The target is a macroglobulin domain-containing protein from the bacterium Dethiobacter alkaliphilus, and the sequence used here may represent a single domain. The binding site is a surface of β-strands and a neighbouring loop, offering hydrophobic side chains, small polar residues and exposed backbone.

Target sequence: MQQPIKLSANTNQSSYAAMEAVTVTIYARRNGDPAPSEQISLAVFRPTGTRTYRTKVHTDKNGICHTVFHLDARDITGSYSVEARASDGSLALTSFLVI

The starting binder is a helical miniprotein of 72 residues: QNYLSNLQRQIRAFIQEFQKEEGVPLSLEEIAEVFRRVFAELQKRGGPLSPEAIRRIIREFIREVKRRRASQ

Binder helix 1 lies against target Phe45, Ser81, Glu83, Leu93 and the loop from Arg46 to Gly49. Helix 2 runs along target Ala92 to Leu97 and also reaches Ser79 and Ser81. All structures and effects described here come from a predictive model, and binding has not been measured. Substitutions always refer to the binder, and each candidate is built from and compared with the incumbent, the best design so far.

## Candidate 1: p.Phe39Ala

Binder Phe39, in helix 2, rests against target Ser81, Leu93, Thr94 and Ser95. With alanine in its place, the design ranks worse and has no reliably modelled binding mode. A methyl group probably leaves empty much of the space that the ring fills.

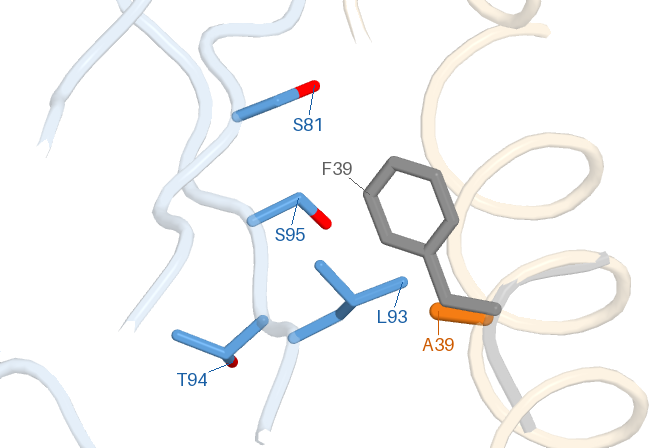
The p.Phe39Ala variant is superimposed on the earlier pose by target Ser81, Leu93, Thr94 and Ser95, with the old side chain gray, the new one orange and target residues blue. Each close-up shows one of several predicted models, with close polar atoms joined by dashes; the text goes by what most predictions agree on, which may be fewer bonds.

## Candidate 2: p.Leu28Ser + p.Arg36Thr

In helix 2, binder Leu28 contacts target Leu97, while Arg36 only grazes target Ser95. The pair underperforms in silico, and its placement is uncertain. Losing a hydrophobic contact could be responsible, as could putting β-branched threonine in a helix; the effects cannot be separated.

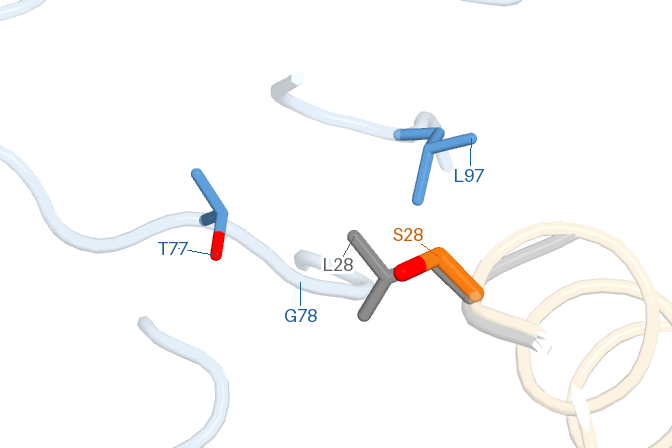
The p.Leu28Ser substitution is overlaid on the earlier pose near target Thr77, Gly78 and Leu97.

## Candidate 3: p.Phe39Trp

Tryptophan replaces the binder phenylalanine that covers target Ser81 and Leu93 to Ser95. Predicted affinity is lower, and no dependable contacts emerge. Since both a smaller and a larger residue lose ground, this space seems to be sized for phenylalanine.

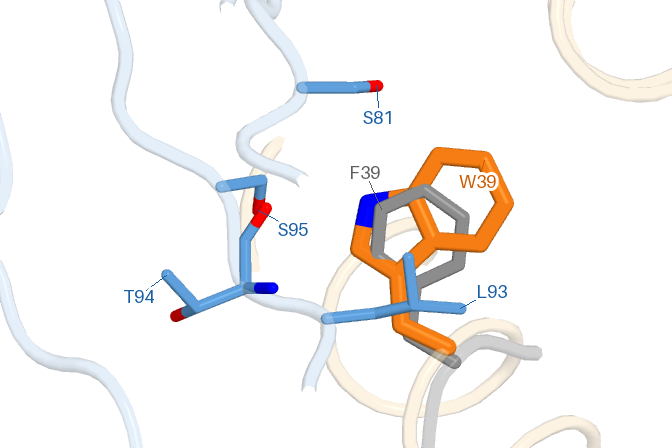
The p.Phe39Trp substitution appears with target Ser81, Leu93, Thr94 and Ser95.

## Candidate 4: p.Arg12Gln

Binder Arg12, in helix 1, lies against target Pro47 and hydrogen-bonds to its backbone. Glutamine leaves the ranking essentially unchanged, and the incumbent stays. Although the new pose is uncertain, glutamine can also donate hydrogen bonds, so a positive charge may be unnecessary here.

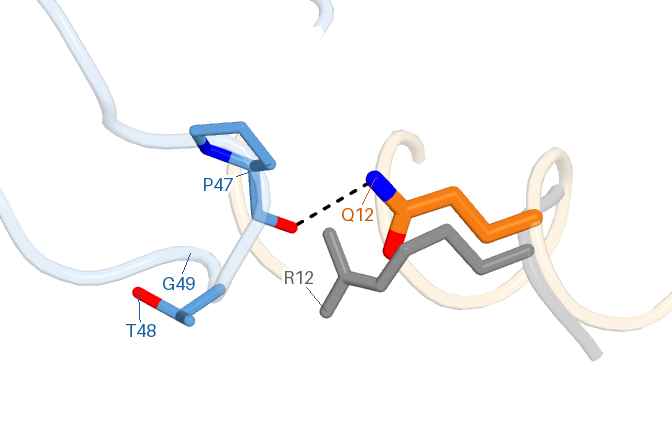
The p.Arg12Gln substitution is shown beside target Pro47, Thr48 and Gly49.

## Candidate 5: p.Arg12Pro + p.Phe39Ala

This candidate replaces both the arginine at target Pro47 and the ring over target Ser81 and Leu93 to Ser95. It ranks worse, with no convincing pose. Proline tends to disrupt helices, but p.Phe39Ala is already unfavorable alone, so the cost of proline is unknown.

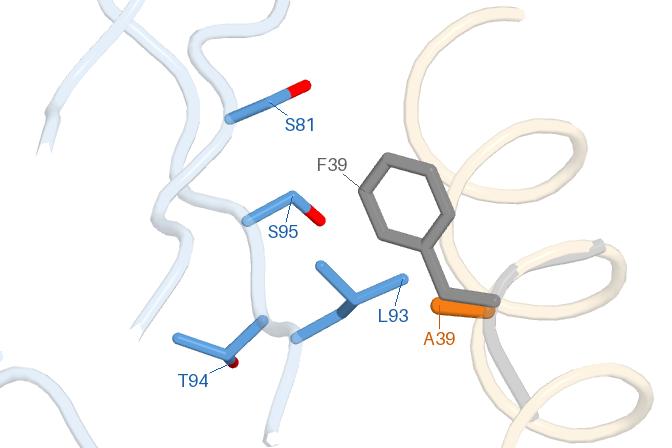
The p.Phe39Ala substitution is superimposed on the earlier pose by target Ser81, Leu93, Thr94 and Ser95.

## Candidate 6: p.Asn2Gly + p.Gln43Glu

Binder Asn2, just before helix 1, touches target Phe45. Gln43, in helix 2, contacts target Ala92 and hydrogen-bonds to the backbone of Leu93. Together the substitutions are expected to reduce affinity, and the model cannot place the binder with confidence. Glutamate lacks glutamine's hydrogen-bond donor and glycine has no side chain to offer, so either could contribute.

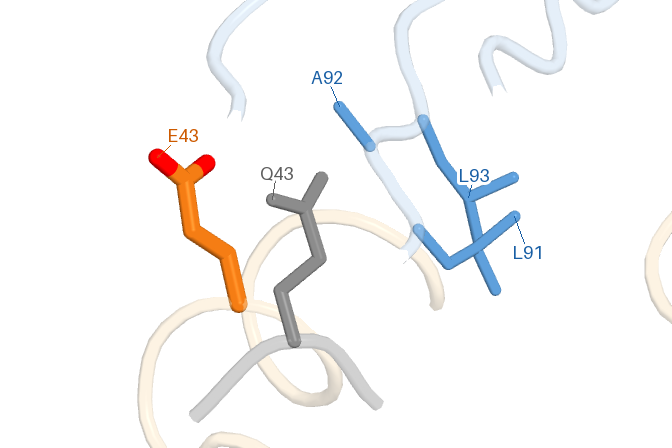
The p.Gln43Glu substitution is drawn with target Leu91, Ala92 and Leu93.

## Candidate 7: p.Asn2Ser

Serine replaces the binder asparagine next to target Phe45. The design ranks better and becomes the incumbent. Ser2 retains the Phe45 contact, so the contacts alone do not explain the gain. Serine often caps the start of a helix, though asparagine can too, and its smaller size may simply fit better.

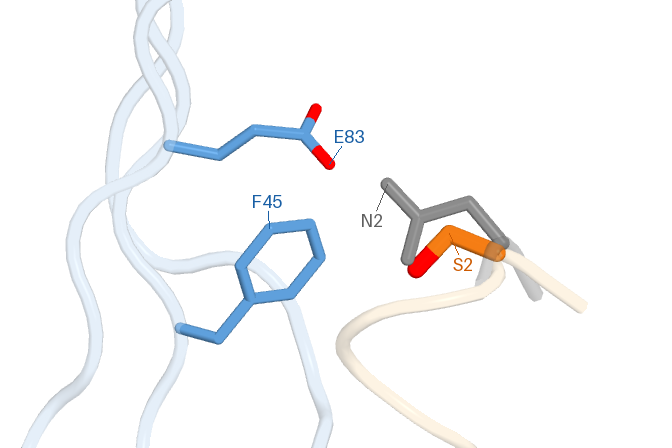
The p.Asn2Ser substitution is shown near target Phe45 and Glu83.

## Candidate 8: p.Arg36Leu

Binder Arg36, which brushes target Ser95, now changes on its own. Predicted affinity is lower with leucine, and the binding mode is unresolved. A purely hydrocarbon side chain may be a poor neighbour for the serine hydroxyl and exposed backbone.

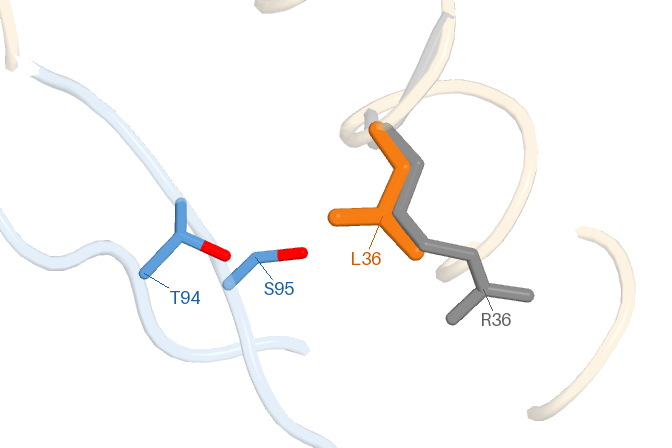
The p.Arg36Leu substitution appears beside target Thr94 and Ser95.

## Candidate 9: p.Ser2Leu + p.Phe35Gln

Binder Ser2 touches target Phe45, and Phe35, in helix 2, leans on target Ser79. This combination ranks far worse and yields no trustworthy pose. Leucine may crowd the start of helix 1, or the aromatic ring may be missed at the interface, but neither substitution is tested alone.

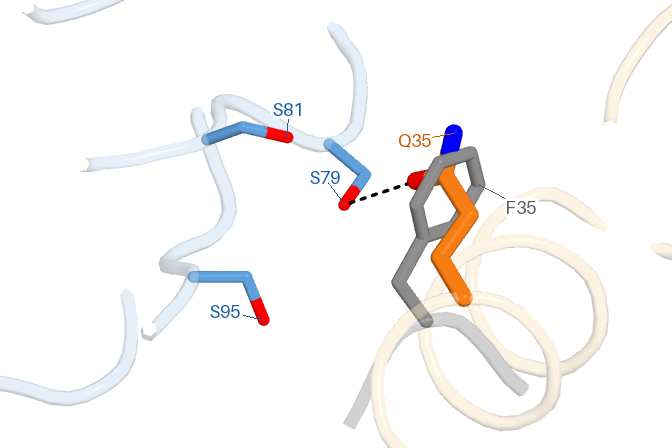
The p.Phe35Gln substitution is shown with target Ser79, Ser81 and Ser95.

## Candidate 10: p.Ser5Val + p.Arg36Gln

Binder Ser5, in helix 1, contacts target Gly49 and hydrogen-bonds to its backbone, while Arg36 makes its glancing contact with target Ser95. The candidate outperforms the incumbent in silico, and both substitutions are carried forward.

Val5 gives up the hydrogen bond but nestles against both Phe45 and Gly49. Gln36 hydrogen-bonds to the backbone and side chain of Ser95. Added hydrophobic contact and better polar pairing are both plausible benefits, and the credit cannot be divided.

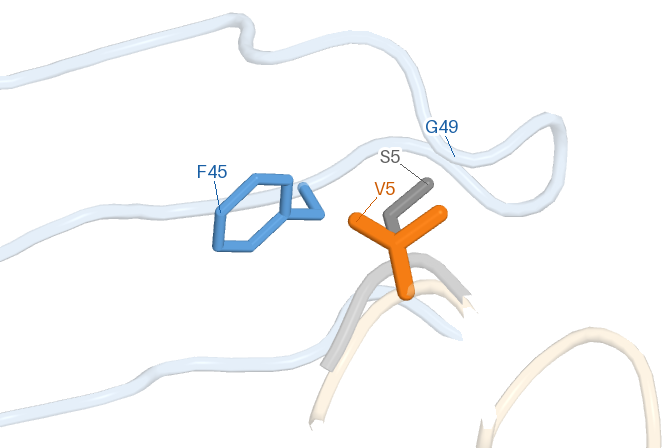
The p.Ser5Val substitution is drawn with target Phe45 and Gly49.

## Candidate 11: p.Leu28Arg

Arginine replaces the binder leucine that meets target Leu97. The change is expected to reduce affinity sharply, and leaves the pose in doubt. A long, charged side chain is probably ill suited to this hydrophobic patch.

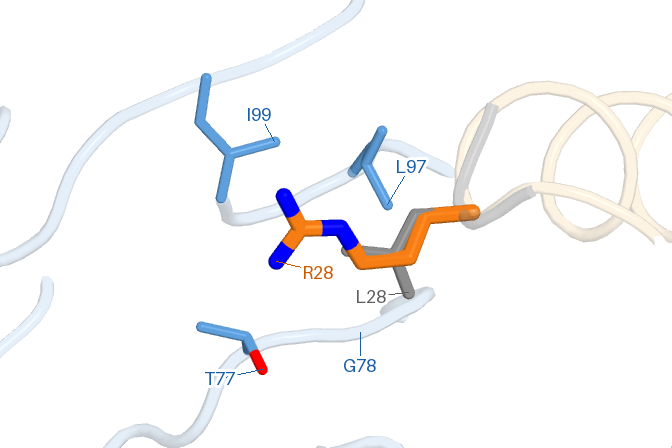
The p.Leu28Arg substitution appears among target Thr77, Gly78, Leu97 and Ile99.

## Candidate 12: p.Gln36Met

Binder Gln36 hydrogen-bonds to target Ser95 through both its backbone and its hydroxyl. With methionine, predicted affinity is much lower, and no reliable contacts can be assigned. Methionine is similar in length but lacks the amide. Together with the leucine result, this suggests that polar character matters at position 36.

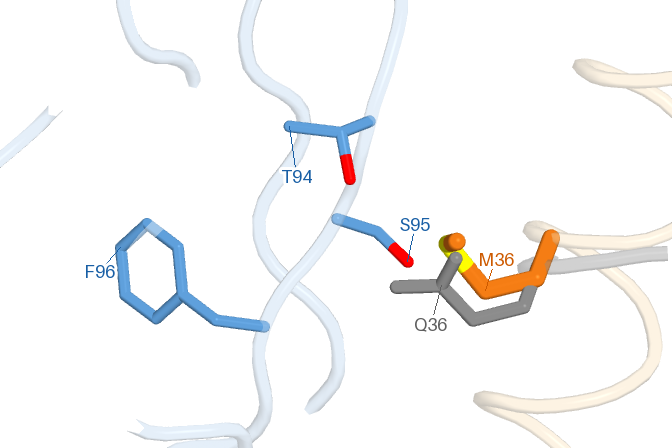
The p.Gln36Met substitution is shown beside target Thr94, Ser95 and Phe96.

## Candidate 13: p.Leu28Phe

Binder Leu28, the partner of target Leu97, becomes aromatic. The design underperforms badly in silico, without a well-defined pose. Hydrophobicity alone appears insufficient: with arginine and phenylalanine both disfavored, leucine's size and shape probably matter, at the interface or within the binder's own fold.

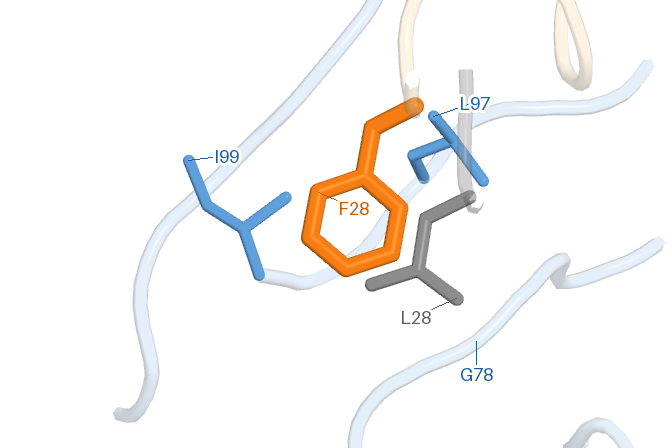
The p.Leu28Phe substitution is drawn with target Gly78, Leu97 and Ile99.

## Candidate 14: p.Gln43Ala

In the incumbent, binder Gln43 touches target Ala92 and hydrogen-bonds to the backbones of Leu7, Leu91 and Leu93. The alanine variant ranks far worse, and its position on the target is unclear. Glutamine's amide both donates and accepts hydrogen bonds, which likely suits this exposed backbone. Alanine's side chain does neither, and the glutamate of candidate 6 can normally only accept.

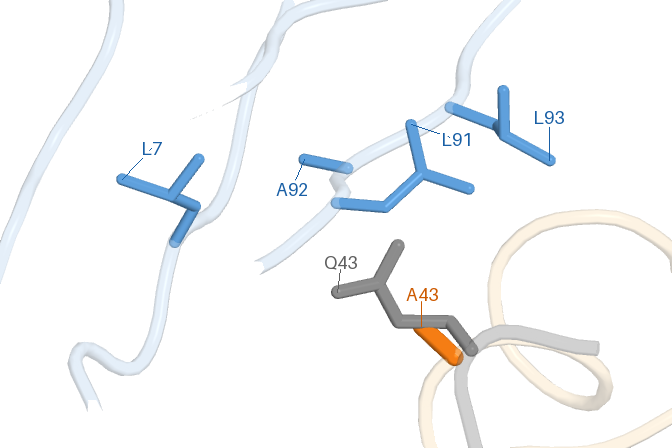
The p.Gln43Ala substitution appears with target Leu7, Leu91, Ala92 and Leu93.

## Candidate 15: p.Arg12Leu

Binder Arg12 still hydrogen-bonds to the backbone of target Pro47. Leucine is expected to reduce affinity greatly, and the model settles on no dependable pose. Glutamine was tolerated in the starting design, so the likely requirement is a side chain able to donate a hydrogen bond.

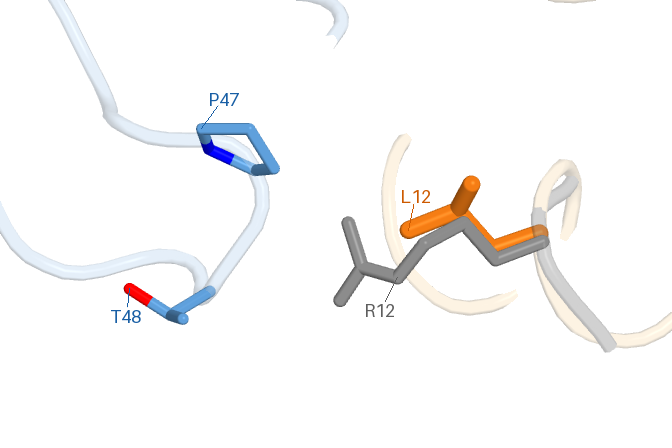
The p.Arg12Leu substitution is shown next to target Pro47 and Thr48.

## Candidate 16: p.Leu4Ala

Binder Leu4, in helix 1, sits against target Phe45, Ser81, Glu83 and Leu93. With alanine, predicted affinity is much higher, and this candidate becomes the incumbent.

Ala4 keeps contact with Phe45 and Glu83, and its backbone now hydrogen-bonds to Glu83. Binder Tyr3 gains contacts with target Leu91 and Leu93, and binder Gln8 gains a hydrogen bond to the backbone of target Pro47. In exchange, Gln8 no longer presses against target Ser81, Leu28 loses target Leu97, and Gln43 loses its bond to target Leu91.

These scattered changes suggest that the whole binder shifts. Leucine may have been propping helix 1 away from the surface, whereas alanine lets the helix's first turn approach the acidic side chain of Glu83.

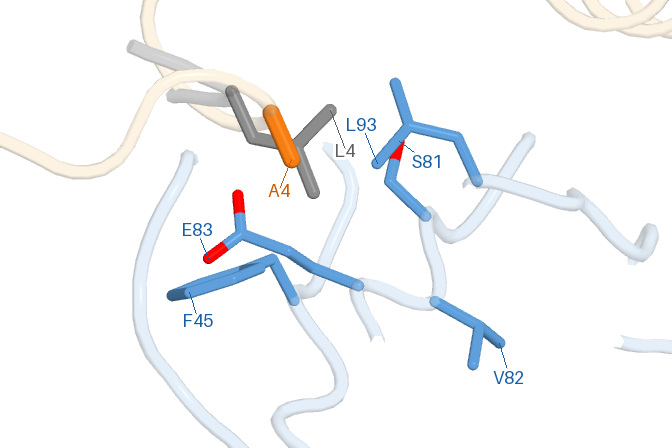
The p.Leu4Ala substitution is drawn with target Phe45, Ser81, Val82, Glu83 and Leu93.

## Candidate 17: p.Lys44Glu + p.Arg45Lys

Binder Lys44 and Arg45, in helix 2, have no persistent contact with the target. The candidate ranks about level with the incumbent, which is retained. The new residues also stay clear of the target, which probably explains why even a charge reversal is tolerated.

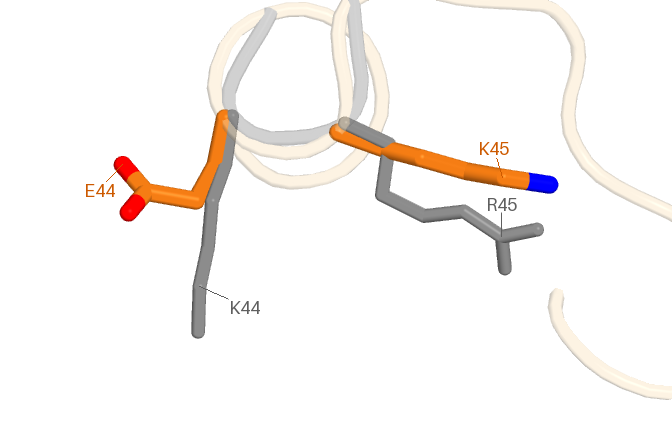
The p.Lys44Glu + p.Arg45Lys substitutions are shown, with no target residue near enough to draw.

## Candidate 18: p.Phe61Ala

Binder Phe61 lies in helix 3 and does not consistently touch the target. Replacing it with alanine gives a design that underperforms in silico. Ala61 is likewise away from the interface, so target contacts do not explain the loss. The ring may help hold the binder's helices together.

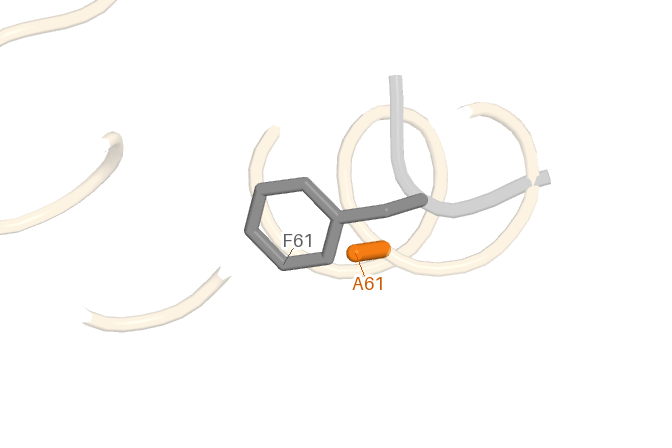
The p.Phe61Ala substitution is shown, with no target residue in drawing range.

## The resulting design

The best design is candidate 16, which carries p.Asn2Ser + p.Leu4Ala + p.Ser5Val + p.Arg36Gln. It ranks far better than the starting binder, and its interface is predicted with confidence.

Final sequence: QSYAVNLQRQIRAFIQEFQKEEGVPLSLEEIAEVFQRVFAELQKRGGPLSPEAIRRIIREFIREVKRRRASQ

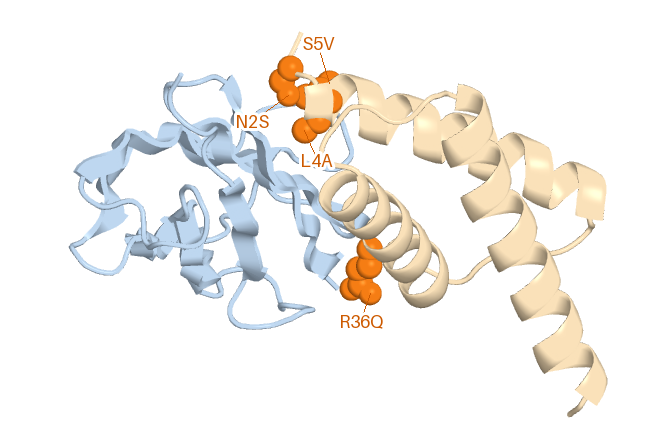
The final complex shows the target in pale blue and the binder in pale orange, with side chains that differ from the start as orange spheres.

## What the target favors

Around target Phe45 and Glu83, the predictions favor compact residues at the start of helix 1. Binder Ser2 and the backbone of Ala4 hydrogen-bond to Glu83, both residues join Val5 against Phe45, and Tyr3 covers target Leu91 and Leu93. Further along, the target's loop calls for hydrogen-bond donors. Binder Gln8 bonds to the backbones of Arg46 and Pro47 and to Ser81, while Arg12 reaches the backbones of Pro47 and Ser79.

On helix 2, the predictions favor phenylalanine at position 39, over target Ser81 and Leu93 to Ser95. It is flanked by binder Phe35 on target Ser79 and Leu42 on target Leu93, while Gln43 bonds to the backbone of target Leu7. Leucine at 28 and glutamine at 36 are preferred in earlier incumbents, although neither is among the final design's steady contacts, and binder Ala32 now meets target Leu97.

The predictions argue against leucine's bulk at binder position 4, hydrophobic replacements at 12 and 36, arginine or phenylalanine at 28, a much smaller or larger residue at 39, and removal of the amide at 43. Away from the interface, positions 44 and 45 tolerate the changes tried, whereas Phe61 is better kept.